Questions for a Minibinder on a Transposase Surface

How do you hold on to a surface that is greasy in the middle and charged around the edge? That is the problem posed by this site on an ISL3 family transposase from Brevibacillus, a member of a class of enzymes that move DNA segments. The nonpolar part asks for nonpolar side chains that fill space, while the acidic rim and the exposed backbone ask for polar, mostly basic ones. The binder is a 65-residue minibinder. All structures and binding effects described here are computed predictions; none has been measured.

Target sequence: MTSAFQEMAVDMCRSRDLLSVAKQLSVAYSTLERWYYQLAPQRLAQPKEHGAPEGVCLDEFALQKGHKYGVNLMDAQTGHIWQVTEGRSREQVRNALQQWPFRKAPHVVVTDLAPGMAETVCQVWKHTLVVADKFHVIQLF

Starting binder sequence: QFSRKERREMRKRMARGAVELHVKKGFSLEEINEVFRELNDAMENVSAEEAFKLLDEFFEKYLKR

Predicted structure:
């Protein structure tokens, strides 16, 4: 039940939310989430194939449950993953933001990460509006 | 109150809405904060299903201005 089914499930997640795909395929949400984010780096879209993302979500996910965690940088409109970190520290996220494959930073970032993460995003993307926990919009510069 | 997966889906809607308001309608930071403050208040003590509906209704309301 590994590669072919998992790849199909992950492909369905590119244009649909994970919750609805999990229900349709009768797969646990956490299992589908793990597959999606573990396979997403191998399926990263090329910048020339898409316009620069206008909104980006920073979401934590398990690379190896209980041991390794990462953060993905996902286009909120299309669901494409443009960056994935190994780890969830401010430094690791900062490095991923600095390696952003587009010349333009997104207009908006939404994040569920620790309180200091909004500051980290604003330091790298100085004109980006950051929506943090409790729907607070932040722009430091 | 909301599960992690529900919050993830809400964040996607929040990002899309904020982009529409800021980029397409020219809302300032202050105007967007006012919308989100109103939304946050409205979402207090509602179910996830109600929250998703409120998110969509709020952004549609302000995008018509």
């Amino acid at each position: 039940m590994t590669s072919a089914f998992q790849e199909m499930a992950v492909d369905m997640c590119r244009s649909r939310d994970l919750l609805s795909v999990a229900k349709q395929l009768s797969v646990a949400y956490s299992t589908l989430e793990r597959w999606y984010y573990q396979l997403a780096p191998q399926r990263l879209a090329q910048p020339k194939e898409h316009g620069a993302p206008e909104g980006v979500c920073l979401d934590e996910f398990a690379l190896q449950k209980g041991h390794k965690y990462g953060v993905n940088l996902m286009d909120a409109q299309t669901g494409h993953i443009w960056q994935v970190t190994e780890g969830r520290s401010r430094e690791q996220v900062r490095n991923a933001l600095q390696q952003w494959p587009f010349r333009k930073a997104p207009h908006v970032v939404v994040t569920d990460l620790a309180p200091g993460m909004a500051e980290t995003v604003c330091q790298v993307w100085k004109h980006t509006l950051v929506v943090a926990d409790k729907f607070h919009v932040i722009q430091l510069f | 109150q909301f599960s992690r997966k529900e919050r993830r889906e809400m964040r996607k809607r929040m990002a899309r809405g904020a982009v529409e308001l800021h980029v397409k309608k020219g809302f300032s930071l202050e105007e967007i904060n006012e919308v989100f403050r109103e939304l946050n208040d409205a979402m207090e003590n509602v179910s996830a299903e109600e929250a998703f509906k409120l998110l969509d209704e709020f952004f549609e309301k302000y995008l018509k201005r």

On the target, Val108, Val110, Leu129, Val131, Phe135 and Val137 form the greasy strand surface, and Asp17, Glu33, Asp59 and Asp112 supply negative charge. In the starting model, binder helix 1 places Arg8 and Arg11 near the acids and Met14 on Phe135, while binder helix 2 lays Leu29, Asn33 and Phe36 along Val137. Each variant below is compared with the running best, which at first is this starting design.

1. When you have a moment, how does the variant with A15R and R16I compare with the running best in its affinity for the target? Prediction: it falls short, and the running best stays. In helix 1, Ala15 sits against target Val110, and the Arg16 side chain hydrogen-bonds to the backbone of Ala76. The variant has no reliably modelled pose. A charged side chain probably suits the greasy Val110 poorly, but the two replacements are not separated.

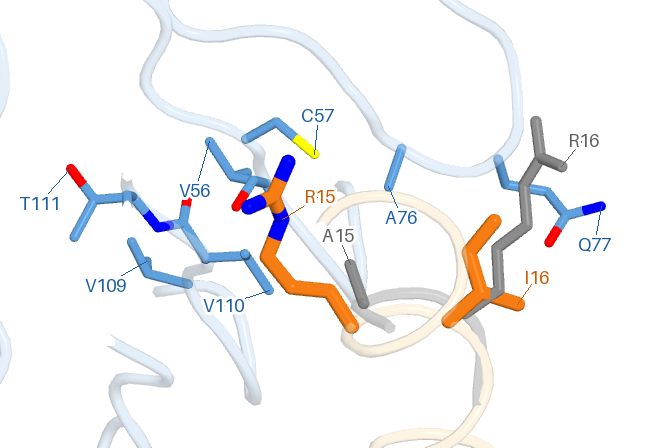
Close-up of A15R and R16I near target Val110, Ala76 and Gln77, with the old side chains gray, the new ones orange and the target's residues blue. Each close-up shows one of several predicted models, with close polar atoms joined by dashes; the description keeps to bonds found in a majority of the models.

2. Tell me whether K24L affects how the binder binds the target. Prediction: it seems to, and binding weakens, so the running best is kept. Lys24, late in helix 1, has no lasting contact with the target, and the model does not place Leu24 with confidence. The contacts leave this result unexplained.

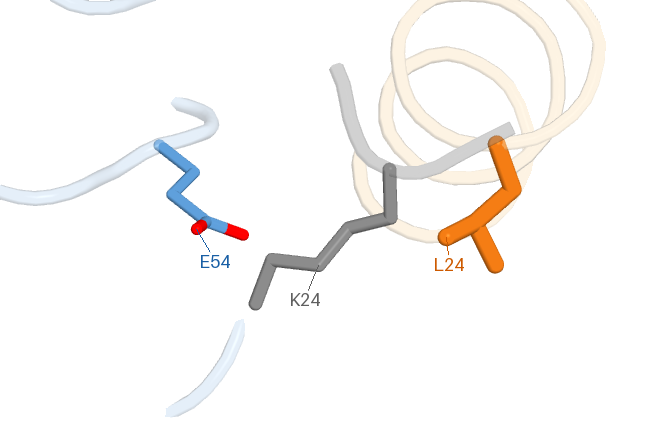
Close-up of K24L, with target Glu54 drawn.

3. Do E9H and K24M together make a gain-of-affinity change? Prediction: no, they reduce affinity, and the running best is unchanged. Glu9 in helix 1 lies against target Asp17, an awkward pairing of like charges, and Lys24 makes no steady contact. Removing Glu9 might look helpful, yet the variant's placement is too uncertain to show what His9 or Met24 does, and neither can be blamed alone.

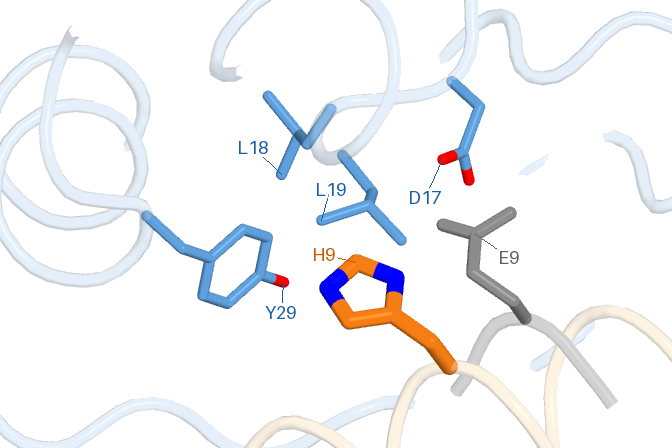
Close-up of E9H near target Asp17, Leu18, Leu19 and Tyr29.

4. How does the K12N variant compare with the running best in affinity? Prediction: it falls short, and the running best remains. Lys12, in the middle of helix 1, rests on target Cys57 and Met74. Asn12 is shorter and uncharged, so it may not reach as well, though no dependable pose is available to confirm this.

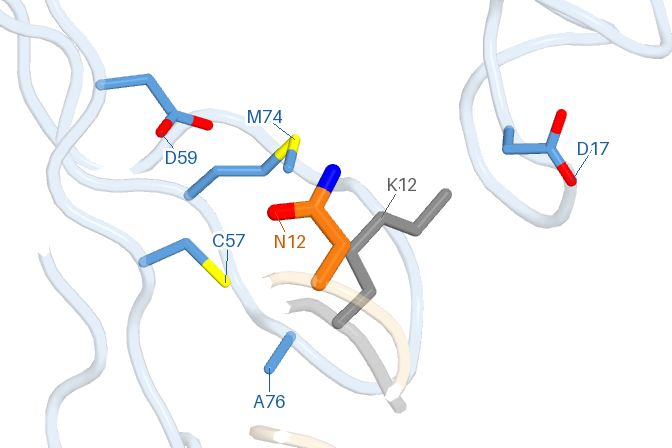
Close-up of K12N near target Asp17, Cys57, Asp59, Met74 and Ala76.

5. Tell me whether M14I affects binding. Prediction: it seems to, and binding improves by a large margin, so this variant becomes the running best. Met14 sits on target Phe135; Ile14 sits on Ile138 instead, and the whole pose shifts. Arg8 gains a side-chain hydrogen bond to the backbone of Glu60, and Arg16 now touches Gln77, while Leu29 and Asn33 lose their contacts with Val137. With gains and losses mixed, the contacts do not fully account for so large an effect.

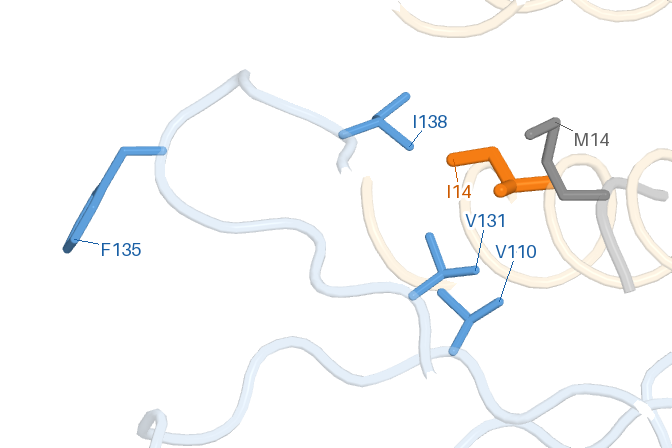
Close-up of M14I near target Val110, Val131, Phe135 and Ile138.

6. Is the pair F2M and N40Y a gain-of-affinity change? Prediction: yes, affinity improves, and the variant becomes the running best. Phe2, in the leading loop, only grazes target His136, and Met2 has no lasting contact. In helix 2, Asn40 touches Val137 and Ile138, and its side chain hydrogen-bonds to the backbone of Ile138; Tyr40 lies on Lys134 and Phe135 instead. An aromatic ring plausibly suits Phe135, but this variant alone cannot divide the credit.

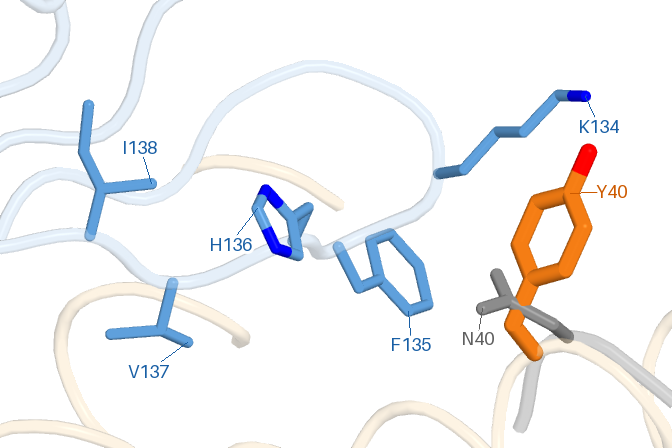
Close-up of N40Y near target Lys134, Phe135, His136, Val137 and Ile138.

7. When you have a moment, how does the variant with K12R and V23K compare with the running best? Prediction: it falls far short, and the running best stays. Lys12 now has a salt bridge with target Asp17 and touches Cys57 and Met74. Arg12 gives up Asp17 and Cys57 but reaches Ala76, with side-chain hydrogen bonds to the backbone of Ala76 and Gln77. Lys23 keeps Val23's contact with His107 and adds a salt bridge with Glu54. Those gains look attractive, so the contacts do not explain the size of the drop, nor which replacement causes it.

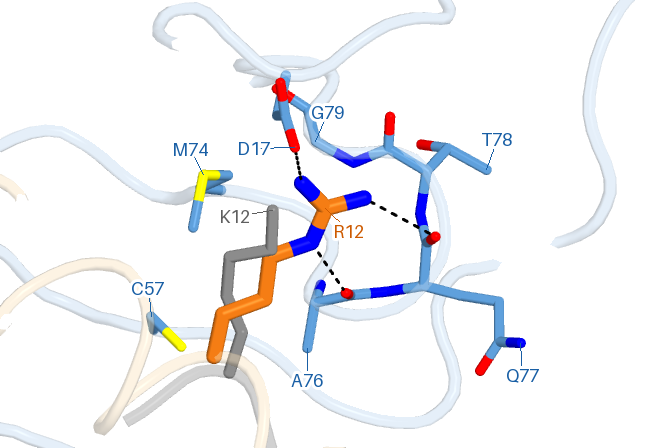
Close-up of K12R near target Asp17, Cys57, Met74, Ala76 and Gln77.

8. Tell me whether Y40N affects how the binder binds the target. Prediction: it seems to, and binding weakens; the running best keeps Tyr40. Asn40 still touches target Phe135 but loses Lys134, and Lys12 loses Cys57. The smaller side chain probably covers less of the surface. Because this replacement is made alone, it supports Tyr40 as a useful part of the earlier pair.

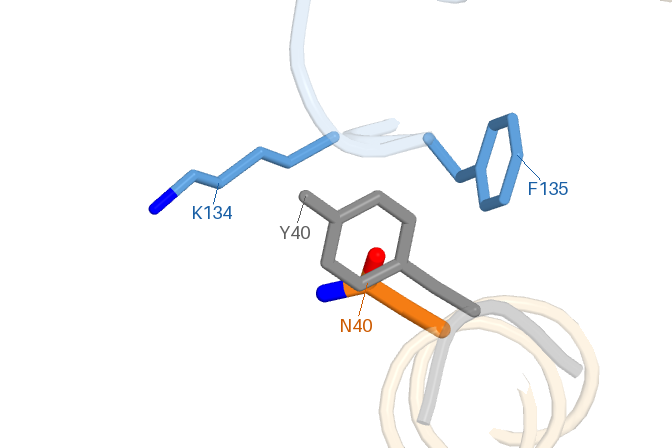
Close-up of Y40N near target Lys134 and Phe135.

9. Do K5E, K12R and N33Q together raise affinity? Prediction: yes, affinity improves, and this variant becomes the running best. In helix 1, Glu5 moves from target Leu19 to Tyr29. Arg12 gives up Lys12's salt bridge with Asp17 but keeps Cys57 and Met74, adds Ala76, and hydrogen-bonds through its side chain to the backbone of Ala76 and Gln77. In helix 2, Gln33 keeps Asn33's packing on Val137 and its side-chain hydrogen bond to that residue's backbone. Ile14 also gains Val110 and Val131. The longer reach of arginine may help, but the three replacements are not separated.

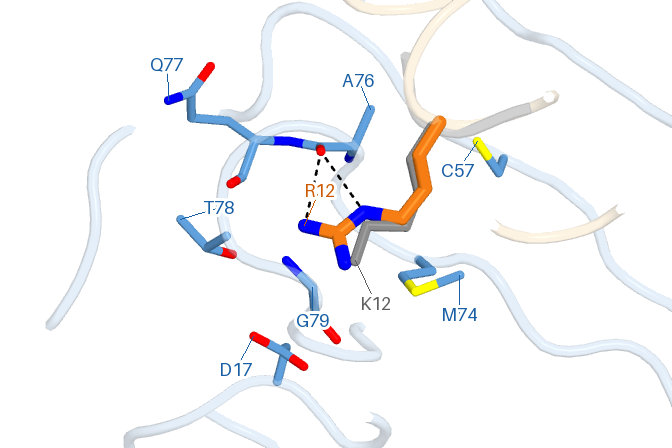
Close-up of K12R near target Asp17, Cys57, Met74, Ala76 and Gln77.

10. How does the R37M variant compare with the running best? Prediction: it falls short, and the running best is kept. Neither Arg37 nor Met37, in helix 2, has a lasting contact with the target. Elsewhere, Ile14 loses Val110 and Val131, and Ile32 loses Val137. That lost greasy contact may matter, though why a replacement at position 37 should cause it is unclear.

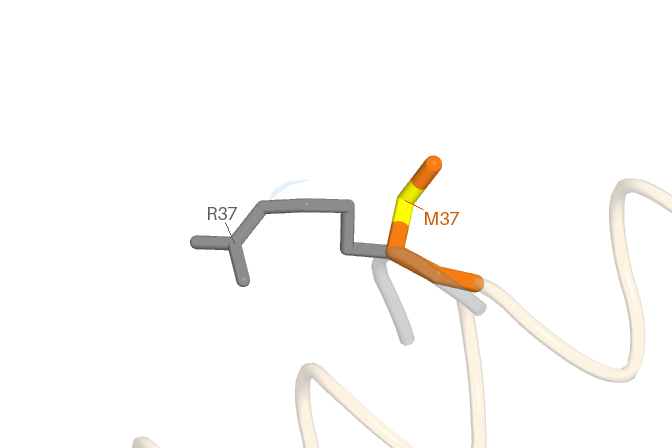
Close-up of R37M, with no target residue close enough to be drawn.

11. Tell me whether L29S affects binding. Prediction: it seems to, and binding weakens greatly, so the running best keeps Leu29. At the start of helix 2, Leu29 covers target Val137 and Gln139. Ser29 touches Leu129 instead, and its side chain hydrogen-bonds to the backbone of Val130. The pose shifts, and Arg11 loses its packing on Asp112. A small polar side chain probably offers too little greasy surface here.

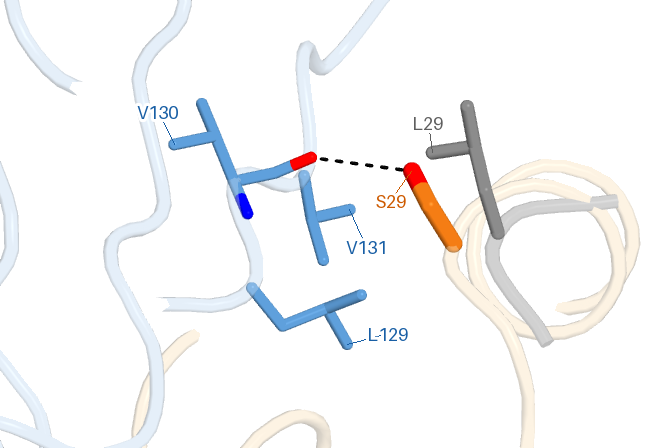
Close-up of L29S near target Leu129, Val130 and Val131, with the old binder laid onto the new pose.

12. Is R8V a gain-of-affinity replacement? Prediction: no, affinity is about the same, and the running best keeps Arg8. In helix 1, Arg8 hydrogen-bonds to target Tyr29 and rests on Tyr29 and Met74. Val8 loses the hydrogen bond but keeps both packing contacts, which may be why little changes.

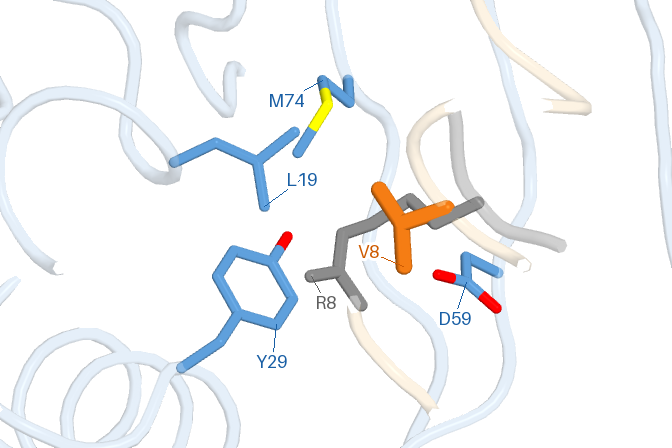
Close-up of R8V near target Leu19, Tyr29, Asp59 and Met74.

13. When you have a moment, how does the variant with Q1N, I14M and R37M compare with the running best? Prediction: it falls far short, and the running best stays. Positions 1 and 37 have no steady contact before or after. Ile14 touches target Val110, Val131 and Phe135, whereas Met14 holds none of them. The pose shifts, and Arg4 loses its salt bridge with Glu33. The lost greasy contact is a likely contributor, but three replacements are mixed.

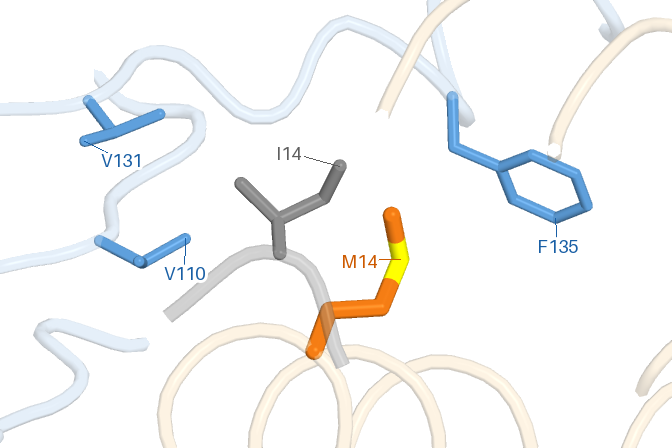
Close-up of I14M near target Val110, Val131 and Phe135.

14. Tell me whether I14M, V23K and L29S together affect binding. Prediction: they seem to, and binding weakens greatly; the running best is unchanged. Met14 again loses target Val110, Val131 and Phe135. Ser29 trades Val137 and Gln139 for Leu129 and a side-chain hydrogen bond to the backbone of Val130. Lys23 adds a salt bridge with Glu54, which evidently does not make up the difference. The shares of blame remain unknown.

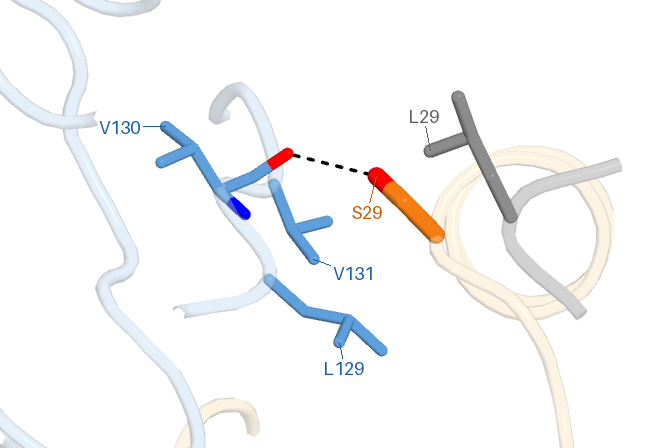
Close-up of L29S near target Leu129, Val130 and Val131, with the old binder laid onto the new pose.

15. Is the pair I14M and E31Q a gain-of-affinity change? Prediction: no, it reduces affinity by a large margin, and the running best stays. Position 31, in helix 2, has no lasting contact with either side chain. Met14 once more loses target Val110, Val131 and Phe135, and Arg16 loses its side-chain hydrogen bond to the backbone of Ala76. Suspicion falls on Met14, without proof.

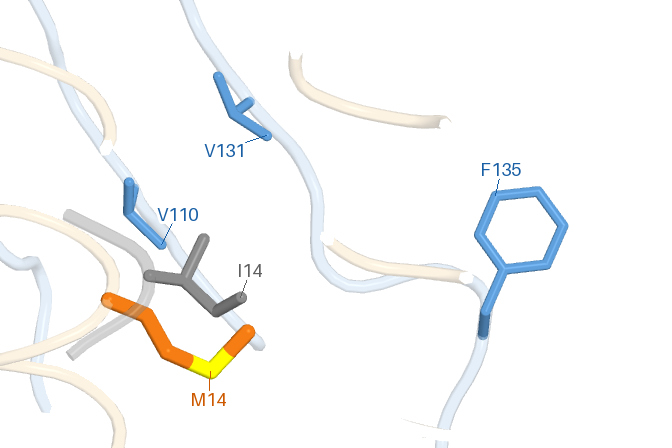
Close-up of I14M near target Val110, Val131 and Phe135.

16. How does the variant with A15I, Q33E and F36P compare with the running best? Prediction: it falls far short, and the running best remains. Ala15 touches target Val110, Gln33 holds Val137, and Phe36 covers Val131, Phe135 and Val137. The new pose is too uncertain to read. Proline tends to disrupt helices and lacks phenylalanine's ring, so F36P is a plausible culprit, but the other two replacements could also contribute.

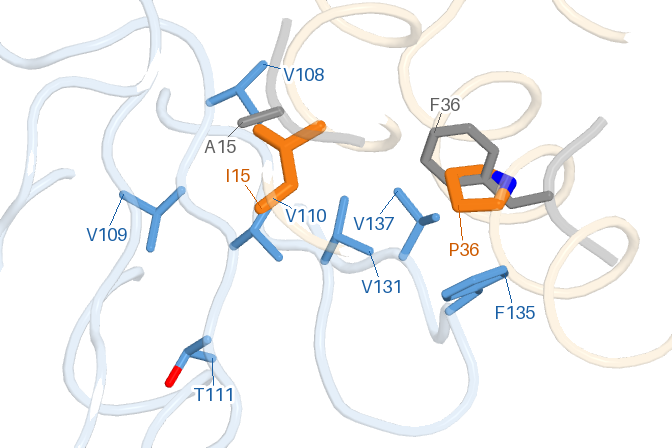
Close-up of A15I and F36P near target Val110, Val131, Phe135 and Val137, with the variant laid onto the earlier design's pose.

17. Tell me whether Q1N and L29S together affect binding. Prediction: they seem to, and binding weakens greatly, so the running best is kept. Position 1 has no steady contact either way. Ser29 only grazes target Leu129, in place of Leu29's hold on Val137 and Gln139, and Ile14 loses Val110 and Val131. Arg11 gains a salt bridge with Asp133, but the lost greasy contact probably costs more.

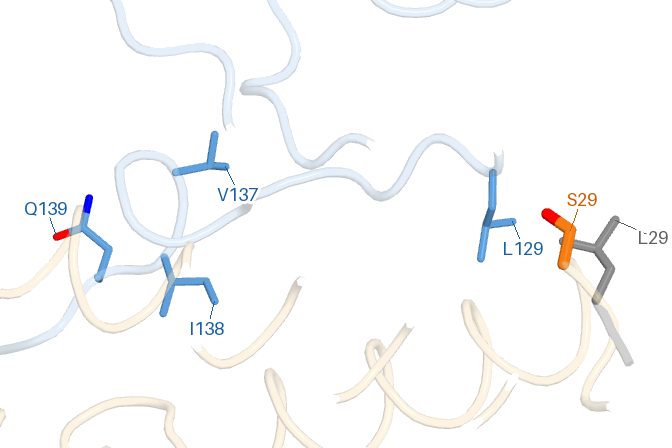
Close-up of L29S near target Leu129, Val137, Ile138 and Gln139.

The overall best is the variant carrying K5E, K12R and N33Q on top of M14I, F2M and N40Y. It is predicted to bind far better than the starting design.

Final binder sequence: QMSREERREMRRRIARGAVELHVKKGFSLEEIQEVFRELYDAMENVSAEEAFKLLDEFFEKYLKR

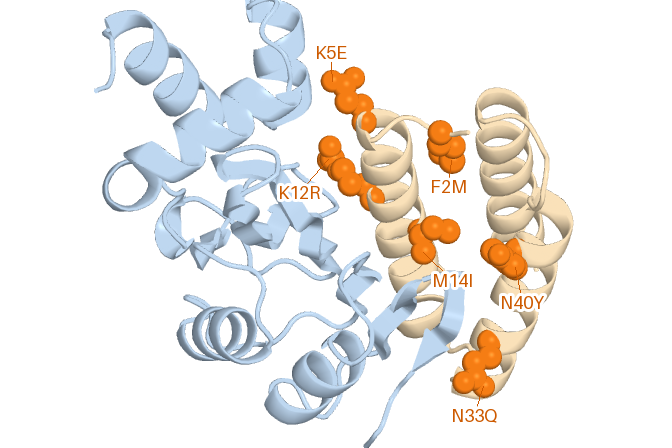
The whole final complex, with the target pale blue, the binder pale orange and the side chains that differ from the start shown as orange spheres.

What does this target want from a binder? The predictions favor a greasy core with basic side chains around it. At position 14, isoleucine is favored over methionine: M14I alone helps greatly, and every variant that restores Met14 does far worse, though always alongside other replacements. At position 29, leucine suits Val137, and serine is best avoided, as L29S shows alone and in company. At position 40, tyrosine is favored over asparagine beside Lys134 and Phe135.

Position 12 seems to want a long basic side chain. Asparagine does worse there, while arginine appears in one better and one far worse combination, so its own value is unsettled. In the final model, Arg4 and Arg11 pair with target Glu33, Asp59 and Asp112, and Phe36 covers Val131, Phe135 and Val137; these roles rest on contacts, not on isolated tests. Arg8 looks replaceable by valine.

The predictions also advise caution with a large or charged side chain at position 15, proline at position 36 and lysine at position 23, although each was tried only in company. Finally, K24L and R37M each weaken predicted binding without touching the target, so a residue with no contact is not automatically free to change.